The target is a DUF4398 domain-containing protein.

Target sequence: MKQMLMWMAASLTVFLVGLGCSSTHQLATETIYDAKVQIEAAKTSDAQNLAPQELADAEQMLGRSEEMLNEGKETEAYRLGMRAQLKARIAAALAVANQLEAKASSTEEELELKLKAAAAAHRDLEQAEQELEELQSTPEE

Starting binder sequence: MVKKKIKELNENIDEVENGDYSEEEAMQKDAENFKQLKIIEEMIAEAVEEDSGGSSKKKKKKK

Backbone model:
């Protein structure tokens, strides 16, 4: 009987410690770290040039999250850190989308330039052939 | 289009930040925004893979 109560008490103690406040602080700290990682990933995708507003928004929100953590407002820090991560990943996604769009446009423009050059060359050749034919035919009179 | 989805998602995030939502409502909306972000990231990853694996003109412009 006493051994069963001791076991129940030990289980309850472990359970209460597992629910403790370290989980909220840890979540906020991990989220801020993740947001920093995502901001650096966005910069690797050239978000400073391709999504500058979105990158700036993410950095601003990360700073607010760090401020809340320093004030002991761990739940607020977690929420702002999550949104900072969202904003950073948006910046990275937009940067990549803009890279793909620019690459597609550049390829299309290159093809059009080559087609225009070929058409111009063909037209010049036809004009030269026509001039030569006129000189050789000599029925102009 | 992906850029339109990105713009809408960014607006939804701003709405949660600036809105007068309860803590529970804000958490639910944040979770939905993360879900939408994952969909967008999958679309980007597929587009990058197609660009790397072949021609960028794979849209059957020439039959």
């Amino acid at each position: 009987m006493k051994q069963m109560l001791m076991w129940m008490a030990a289980s309850l103690t472990v359970f209460l410690v597992g629910l403790g406040c370290s989980s909220t602080h840890q979540l906020a700290t991990e989220t801020i770290y993740d947001a920093k990682v995502q901001i650096e990933a966005a910069k690797t995708s050239d978000a400073q040039n391709l999504a500058p507003q979105e990158l700036a928004d993410a950095e601003q929100m990360l700073g607010r999250s760090e401020e809340m953590l320093n004030e002991g407002k761990e739940t607020e820090a977690y929420r702002l850190g999550m949104r900072a991560q969202l904003k950073a990943r948006i910046a990275a996604a937009l940067a990549v989308a803009n890279q793909l769009e620019a690459k597609a446009s550049s390829t299309e423009e290159e093809l059009e330039l080559k087609l225009k050059a070929a058409a111009a060359a063909h037209r010049d050749l036809e004009q030269a052939e026509q001039e030569l034919e006129e000189l050789q035919s000599t029925p102009e009179e | 289009m992906v850029k339109k989805k990105i713009k809408e998602l960014n607006e939804n995030i701003d709405e949660v930040e600036n809105g007068d939502y309860s803590e529970e409502e804000a958490m639910q909306k944040d979770a939905e925004n993360f879900k939408q972000l994952k969909i967008i990231e999958e679309m980007i990853a597929e587009a990058v893979e197609e660009d790397s694996g072949g021609s960028s003109k794979k849209k059957k412009k020439k039959k």

All structures and outcomes here are computed predictions, and none has been tested by experiment.

## Design 1: E41K

Glu41, on the binder's second helix, forms a salt bridge with the target's Arg89. With lysine in its place, predicted binding is greatly reduced. The new positive charge sits close to Arg89, so an attraction has probably become a repulsion. The starting sequence remains the working design.

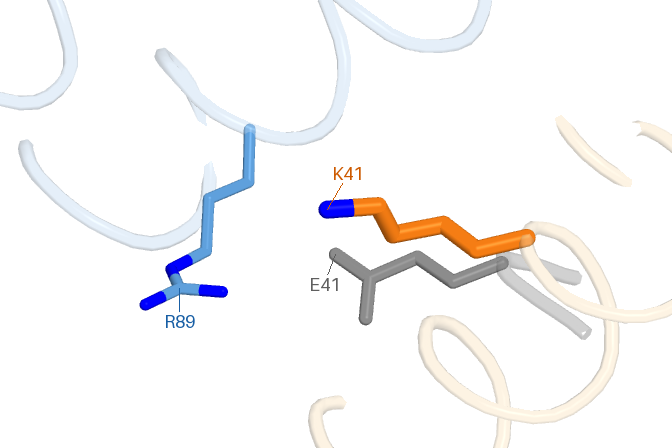
E41K beside the target's Arg89, with the old side chain in gray, the new one in orange and the target residue in blue. In every panel, a dashed line is a polar contact in that particular model; the text counts only contacts that most of the models share.

## Design 2: E17D+E23D+D51A

Glu17, on the binder's first helix, rests against the target's Met61 and pairs with its Arg64. On the second helix, Glu23 lies along target Arg79 in a salt bridge, while Asp51 contacts target Leu100 and pairs with Lys103.

Predicted binding is improved, and this becomes the working design. Asp17 keeps its predecessor's contacts and adds a salt bridge to target Arg83, against which the binder's Ile13 and Asp30 now also settle. Asp23 still pairs with Arg79, and Ala51 gives up the bridge to Lys103. Closer engagement of Arg83 is a plausible cause, though no substitution can be credited separately.

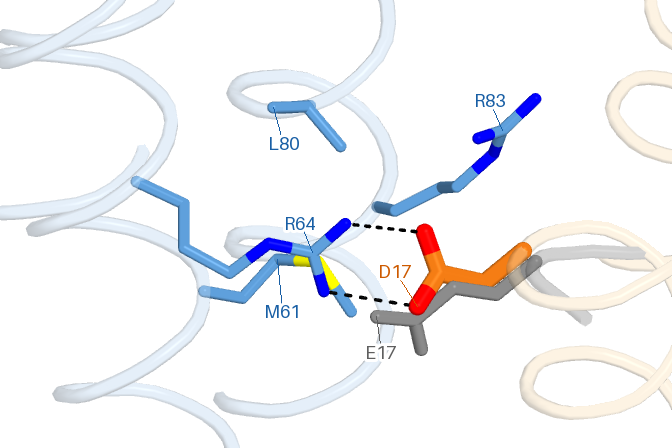
E17D among the target's Met61, Arg64, Leu80 and Arg83.

## Design 3: D14S+F34Y+E41R

The binder's first-helix Asp14 pairs with target Lys87. On its second helix, Phe34 lies against target Met82 and Leu86, and Glu41 pairs with Arg89. Together the substitutions sharply reduce predicted binding.

Ser14 offers Lys87 only a hydrogen bond, Tyr34 loses Met82, and Arg41 brings positive charge next to Arg89. The charge reversal echoes Design 1 and may suffice to explain the loss, although the other changes could contribute.

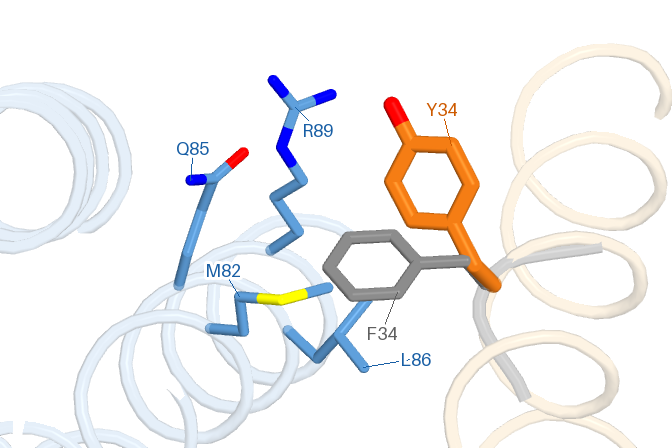
F34Y with the target's Met82, Gln85, Leu86 and Arg89.

## Design 4: D17Q

The binder's Asp17 touches target Met61 and bridges Arg64 and Arg83. Predicted binding is essentially unchanged with a neutral glutamine, and the working design keeps aspartate. Gln17 stays against Met61 and hydrogen bonds to Arg83, which may make up for the missing salt bridges.

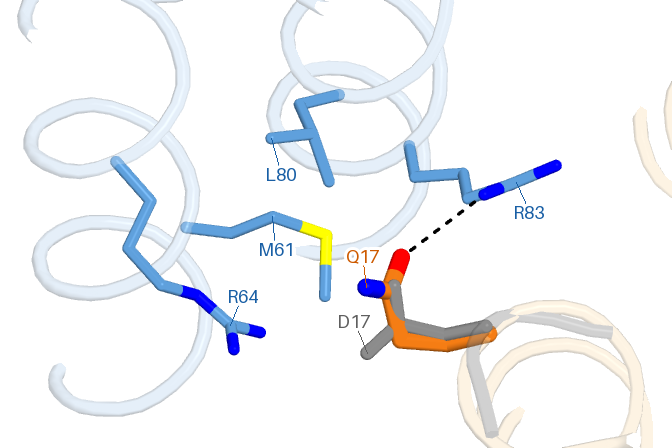
D17Q near the target's Met61, Arg64, Leu80 and Arg83.

## Design 5: A51S

Ala51, late in the binder's second helix, only grazes the target's Leu100 and Lys103. Serine leaves predicted binding about the same and is not carried forward. It hydrogen bonds to Lys103 through both backbone and side chain, but at the edge of the interface such bonds probably offer little over bonds to water.

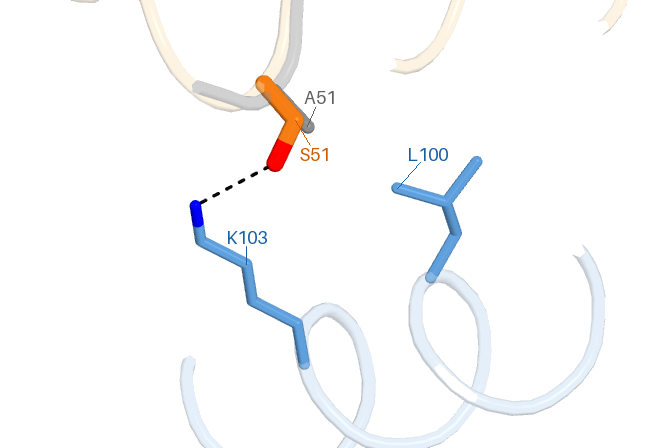
A51S beside the target's Leu100 and Lys103.

## Design 6: S52D

The next binder residue, Ser52, has no lasting contact with the target. There is no appreciable change in predicted binding when it becomes aspartate, so serine stays. Asp52 only brushes target Lys103, apparently too loosely for the opposite charges to help.

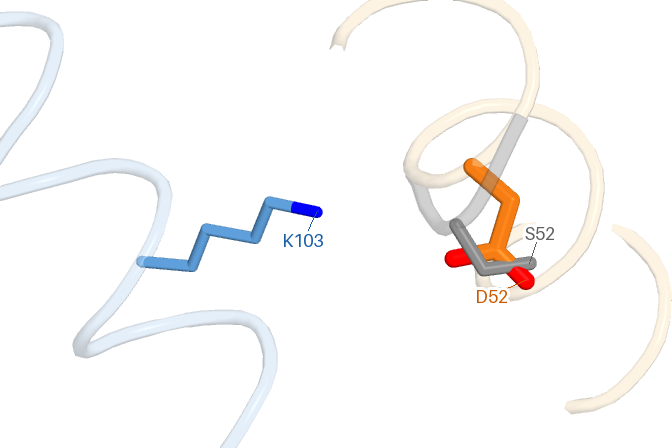
S52D and the target's Lys103.

## Design 7: D14P+D30N+I40M

The binder's Asp14 pairs with target Lys87. On the second helix, Asp30 sits against target Arg83 in a salt bridge, and Ile40 just reaches target Ala93. Predicted binding is severely reduced.

The binder cannot be placed reliably on the target, so there are no new contacts to interpret. Proline may disrupt the first helix, and removing the acidic partners of Lys87 and Arg83 may add to the damage.

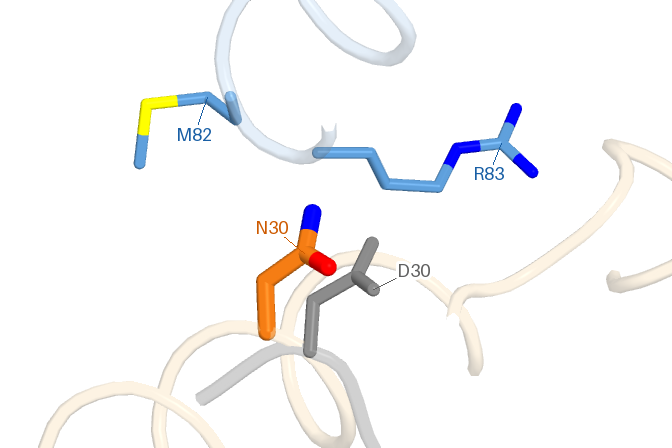
D30N with the target's Met82 and Arg83.

## Design 8: D23E+F34L+L37Y

All three positions lie on the binder's second helix. Asp23 pairs with target Arg79, Phe34 contacts target Met82 and Leu86, and Leu37 nestles against target Leu86 and Arg89. This combination reduces predicted binding and is set aside.

Glu23 keeps the bridge to Arg79 and Tyr37 keeps leucine's partners, but Leu34 scarcely reaches Leu86. Further along the binder, Glu41 loses its salt bridge to Arg89 and Ile44 leaves target Ala97. The bulky tyrosine may be disturbing the fit around Arg89, though its effect is not isolated.

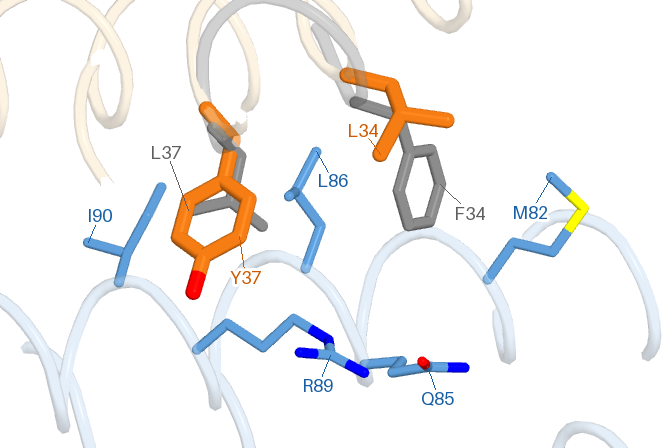
L37Y and F34L with the target's Met82, Gln85, Leu86, Arg89 and Ile90.

## Design 9: F34L

Here the binder's Phe34, which contacts target Met82 and Leu86, is replaced alone. Predicted binding is roughly unchanged, and phenylalanine is retained. Leu34 loses Met82 but holds Leu86, suggesting that the aromatic ring is dispensable. The loss in Design 8 therefore more likely comes from Tyr37 or from the combination.

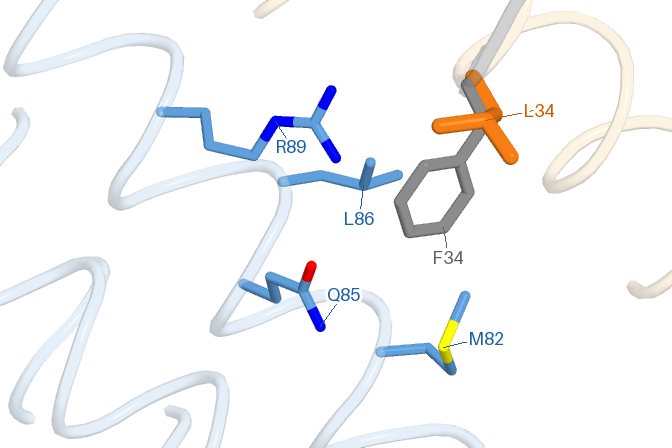
F34L facing the target's Met82, Gln85, Leu86 and Arg89.

## Design 10: D23Q

The binder's Asp23 forms a salt bridge with target Arg79. Swapping it for glutamine makes little difference to predicted binding, and aspartate stays. Gln23 has only a glancing contact with Arg79, so this outlying charge pair seems to contribute little.

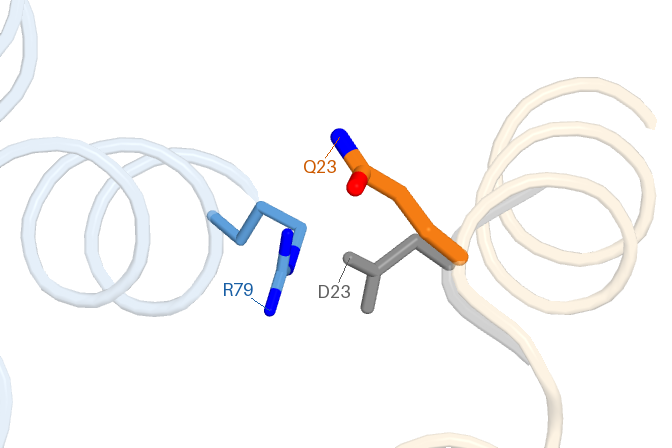
D23Q next to the target's Arg79.

## Design 11: L37I

Leu37, in the middle of the binder's second helix, sits against the target's Leu86 and Arg89. Isoleucine improves predicted binding and joins E17D+E23D+D51A in the working design.

Ile37 keeps those partners and also reaches target Ile90, as does the binder's Asn10 from the first helix. Isoleucine is the same size as leucine but branches closer to the backbone, so the gain probably comes from a shape better matched to this hydrophobic patch.

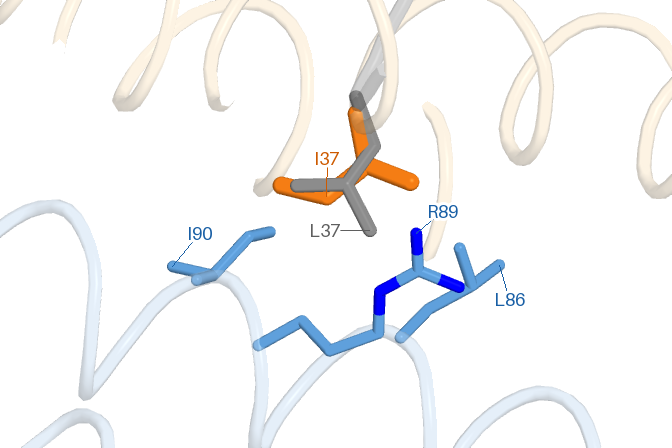
L37I with the target's Leu86, Arg89 and Ile90.

## Design 12: K3Y+D30W+I44V

Lys3, at the start of the binder's first helix, lies across target Leu94, Ala97 and Glu101, hydrogen bonding to Asn98 and pairing with Glu101. Binder Asp30 bridges to target Arg83, and binder Ile44 covers target Val96 and Ala97. The result is a large reduction in predicted binding.

Tyr3 keeps much of the packing and hydrogen bonds to Asn98 and the Ala97 backbone, but loses Glu101. Trp30 spreads over target Met82, Arg83 and Leu86 without a charge pair, and the smaller Val44 loses Ala97. The bridge from binder Asp14 to target Lys87 also disappears. Added aromatic surface apparently cannot replace the lost salt bridges and fit.

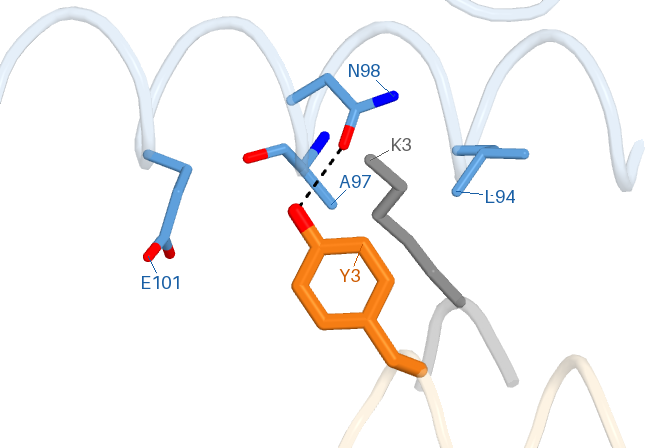
K3Y among the target's Leu94, Ala97, Asn98 and Glu101.

## Design 13: D17Q+D30E+E41D

The binder's Asp17 contacts target Met61 and pairs with Arg64 and Arg83. Binder Asp30 also pairs with Arg83, and Glu41 with target Arg89. Predicted binding is strongly reduced.

Gln17 now merely leans on Arg83, yet Glu30 and Asp41 both keep their salt bridges, and Glu30 adds contact with target Leu86. The contacts do not readily explain so large a loss. Since D17Q is tolerated in Design 4, side chain length at position 30 or 41 may matter, or the changes may compound one another.

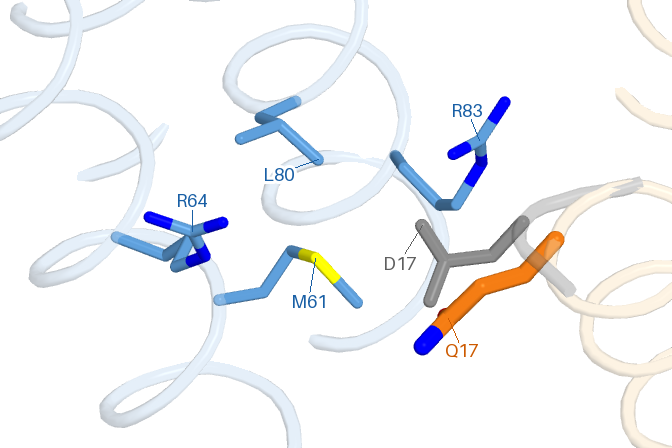
D17Q with the target's Met61, Arg64, Leu80 and Arg83.

## Design 14: N10Q+I13Q+A45P

On the binder's first helix, Asn10 hydrogen bonds to target Lys87 and touches Ile90, while Ile13 sits among target Arg83, Leu86, Lys87 and Ile90. Ala45, on the second helix, makes no consistent target contact. These substitutions leave predicted binding much reduced.

Gln10 switches its hydrogen bond to target Glu54. Gln13 bonds to the Arg83 backbone but loses Ile90. Binder Asp17 leaves target Met61 and Arg64 and takes over Lys87 from binder Asp14. A polar group in a hydrophobic site and a proline within a helix are both plausible causes.

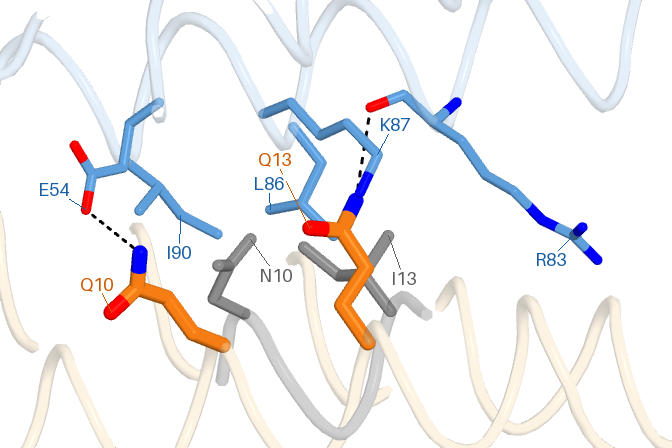
I13Q and N10Q with the target's Glu54, Arg83, Leu86, Lys87 and Ile90.

## Design 15: K3N+E41L+A47I

The binder's Lys3 and Glu41 form salt bridges with target Glu101 and Arg89 respectively, and its second-helix Ala47 skims target Leu100. A steep reduction in predicted binding follows.

Asn3 hydrogen bonds to target Asn98 and Glu101 but loses the charge pair and contact with Ala97. Leu41 hardly meets target Arg89 or Ala93. Ile47 does rest against Leu100, but the lost salt bridges probably outweigh that contact.

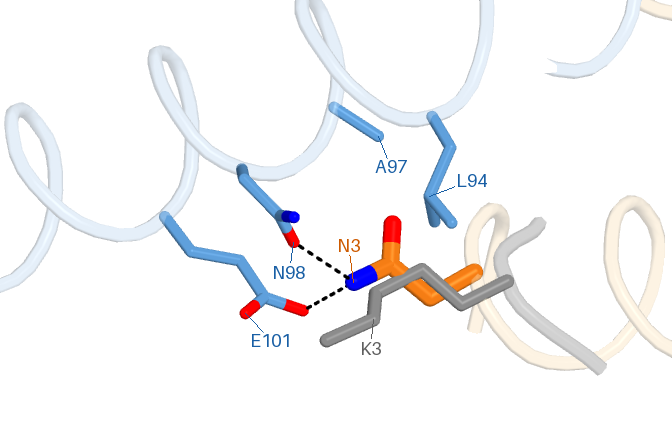
K3N near the target's Leu94, Ala97, Asn98 and Glu101.

## Design 16: L9I+D30N+I40V

The binder's first-helix Leu9 contacts target Ile90, its Asp30 pairs with target Arg83, and its Ile40 lightly touches target Ala93. Predicted binding is reduced by a wide margin.

Ile9 and Val40 keep much the same contacts, whereas Asn30 leaves Arg83 for target Leu86. Nearby, binder Ile13 loses Arg83 and binder Ile37 loses Leu86. The missing charge at position 30 is the likeliest cause, though the other substitutions may also alter helix packing.

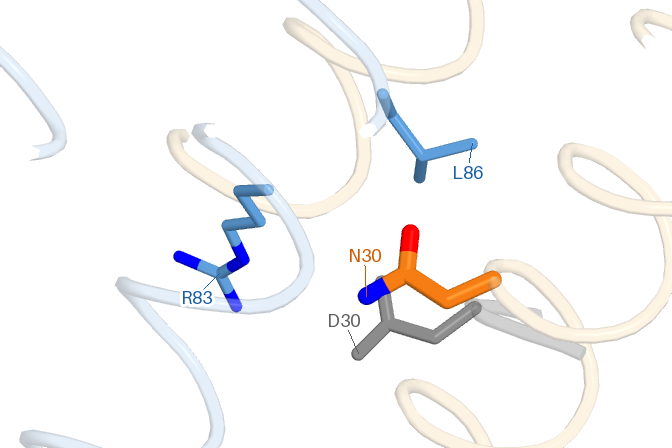
D30N beside the target's Arg83 and Leu86.

## Design 17: N33S+I37M+A45L

Along the binder's second helix, Asn33 grazes target Leu86, Ile37 contacts target Leu86, Arg89 and Ile90, and Ala45 has no regular partner on the target. Predicted binding holds about level, and the working design stays as it is.

Ser33 and Leu45 remain as uninvolved as their predecessors. Met37 preserves isoleucine's contacts, which suggests that a flexible hydrophobic side chain can also fill this site.

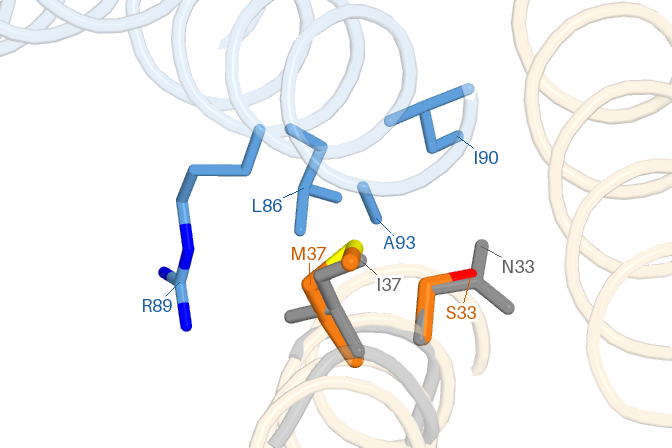
I37M and N33S with the target's Leu86, Arg89, Ile90 and Ala93.

## Design 18: D17Q

The binder's Asp17, which touches target Met61 and pairs with Arg64 and Arg83, is again replaced alone, now with Ile37 present. Predicted binding is practically unchanged, and aspartate is kept. Gln17 lies against Met61 and Arg83 and hydrogen bonds to the latter. This suggests that the loss in Design 13 depends on D30E, E41D or their combination with D17Q.

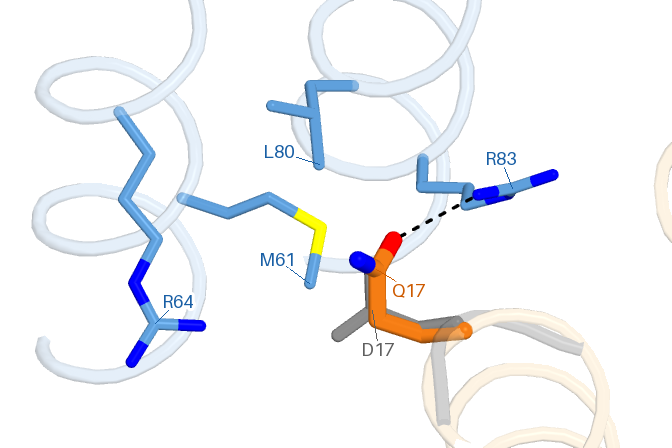
D17Q among the target's Met61, Arg64, Leu80 and Arg83.

## The final design and what the target wants

The best design overall carries E17D+E23D+L37I+D51A, and its predicted binding is greatly improved over the start, with a confidently modelled interface.

Final binder sequence: MVKKKIKELNENIDEVDNGDYSDEEAMQKDAENFKQIKIIEEMIAEAVEEASGGSSKKKKKKK

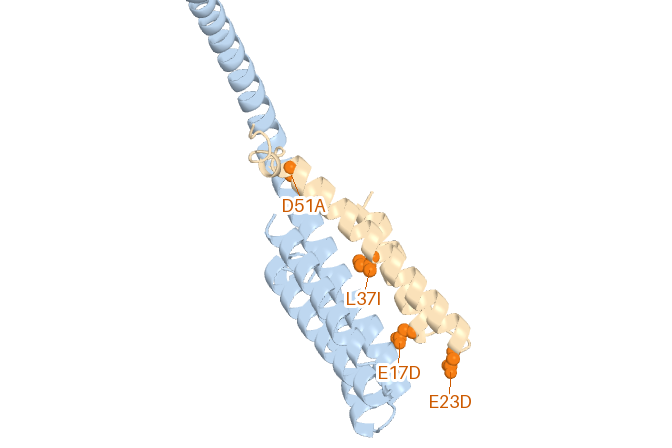
The whole final complex, with the target in pale blue, the binder in pale orange and side chains that differ from the start as orange spheres.

The predictions favor two helices that cover the target's hydrophobic stripe from Leu86 to Leu100. Binder Leu9, Ile13, Phe34 and Ile37 gather around target Leu86 and Ile90, while binder Ile6, Ile44 and Val48 continue along the stripe. Position 37 is best served by an aliphatic side chain that reaches Ile90, and position 34 accepts phenylalanine or leucine.

Around this core, the predictions favor complementary charges. The clearest case is binder Glu41 opposite target Arg89. Binder Asp30, Asp14 and Lys3, facing target Arg83, Lys87 and Glu101 respectively, also appear worth keeping, though that evidence comes only from combined substitutions. Binder positions 17 and 23 accept aspartate or glutamine, and the polar substitutions at 51 and 52 bring no clear predicted gain.

Above all, the predictions argue against a positive charge at binder position 41. With less certainty, they disfavor prolines within the helices, a polar residue at 13, a bulky aromatic at 37, and changes to the charge or length of the acids at 30 and 41.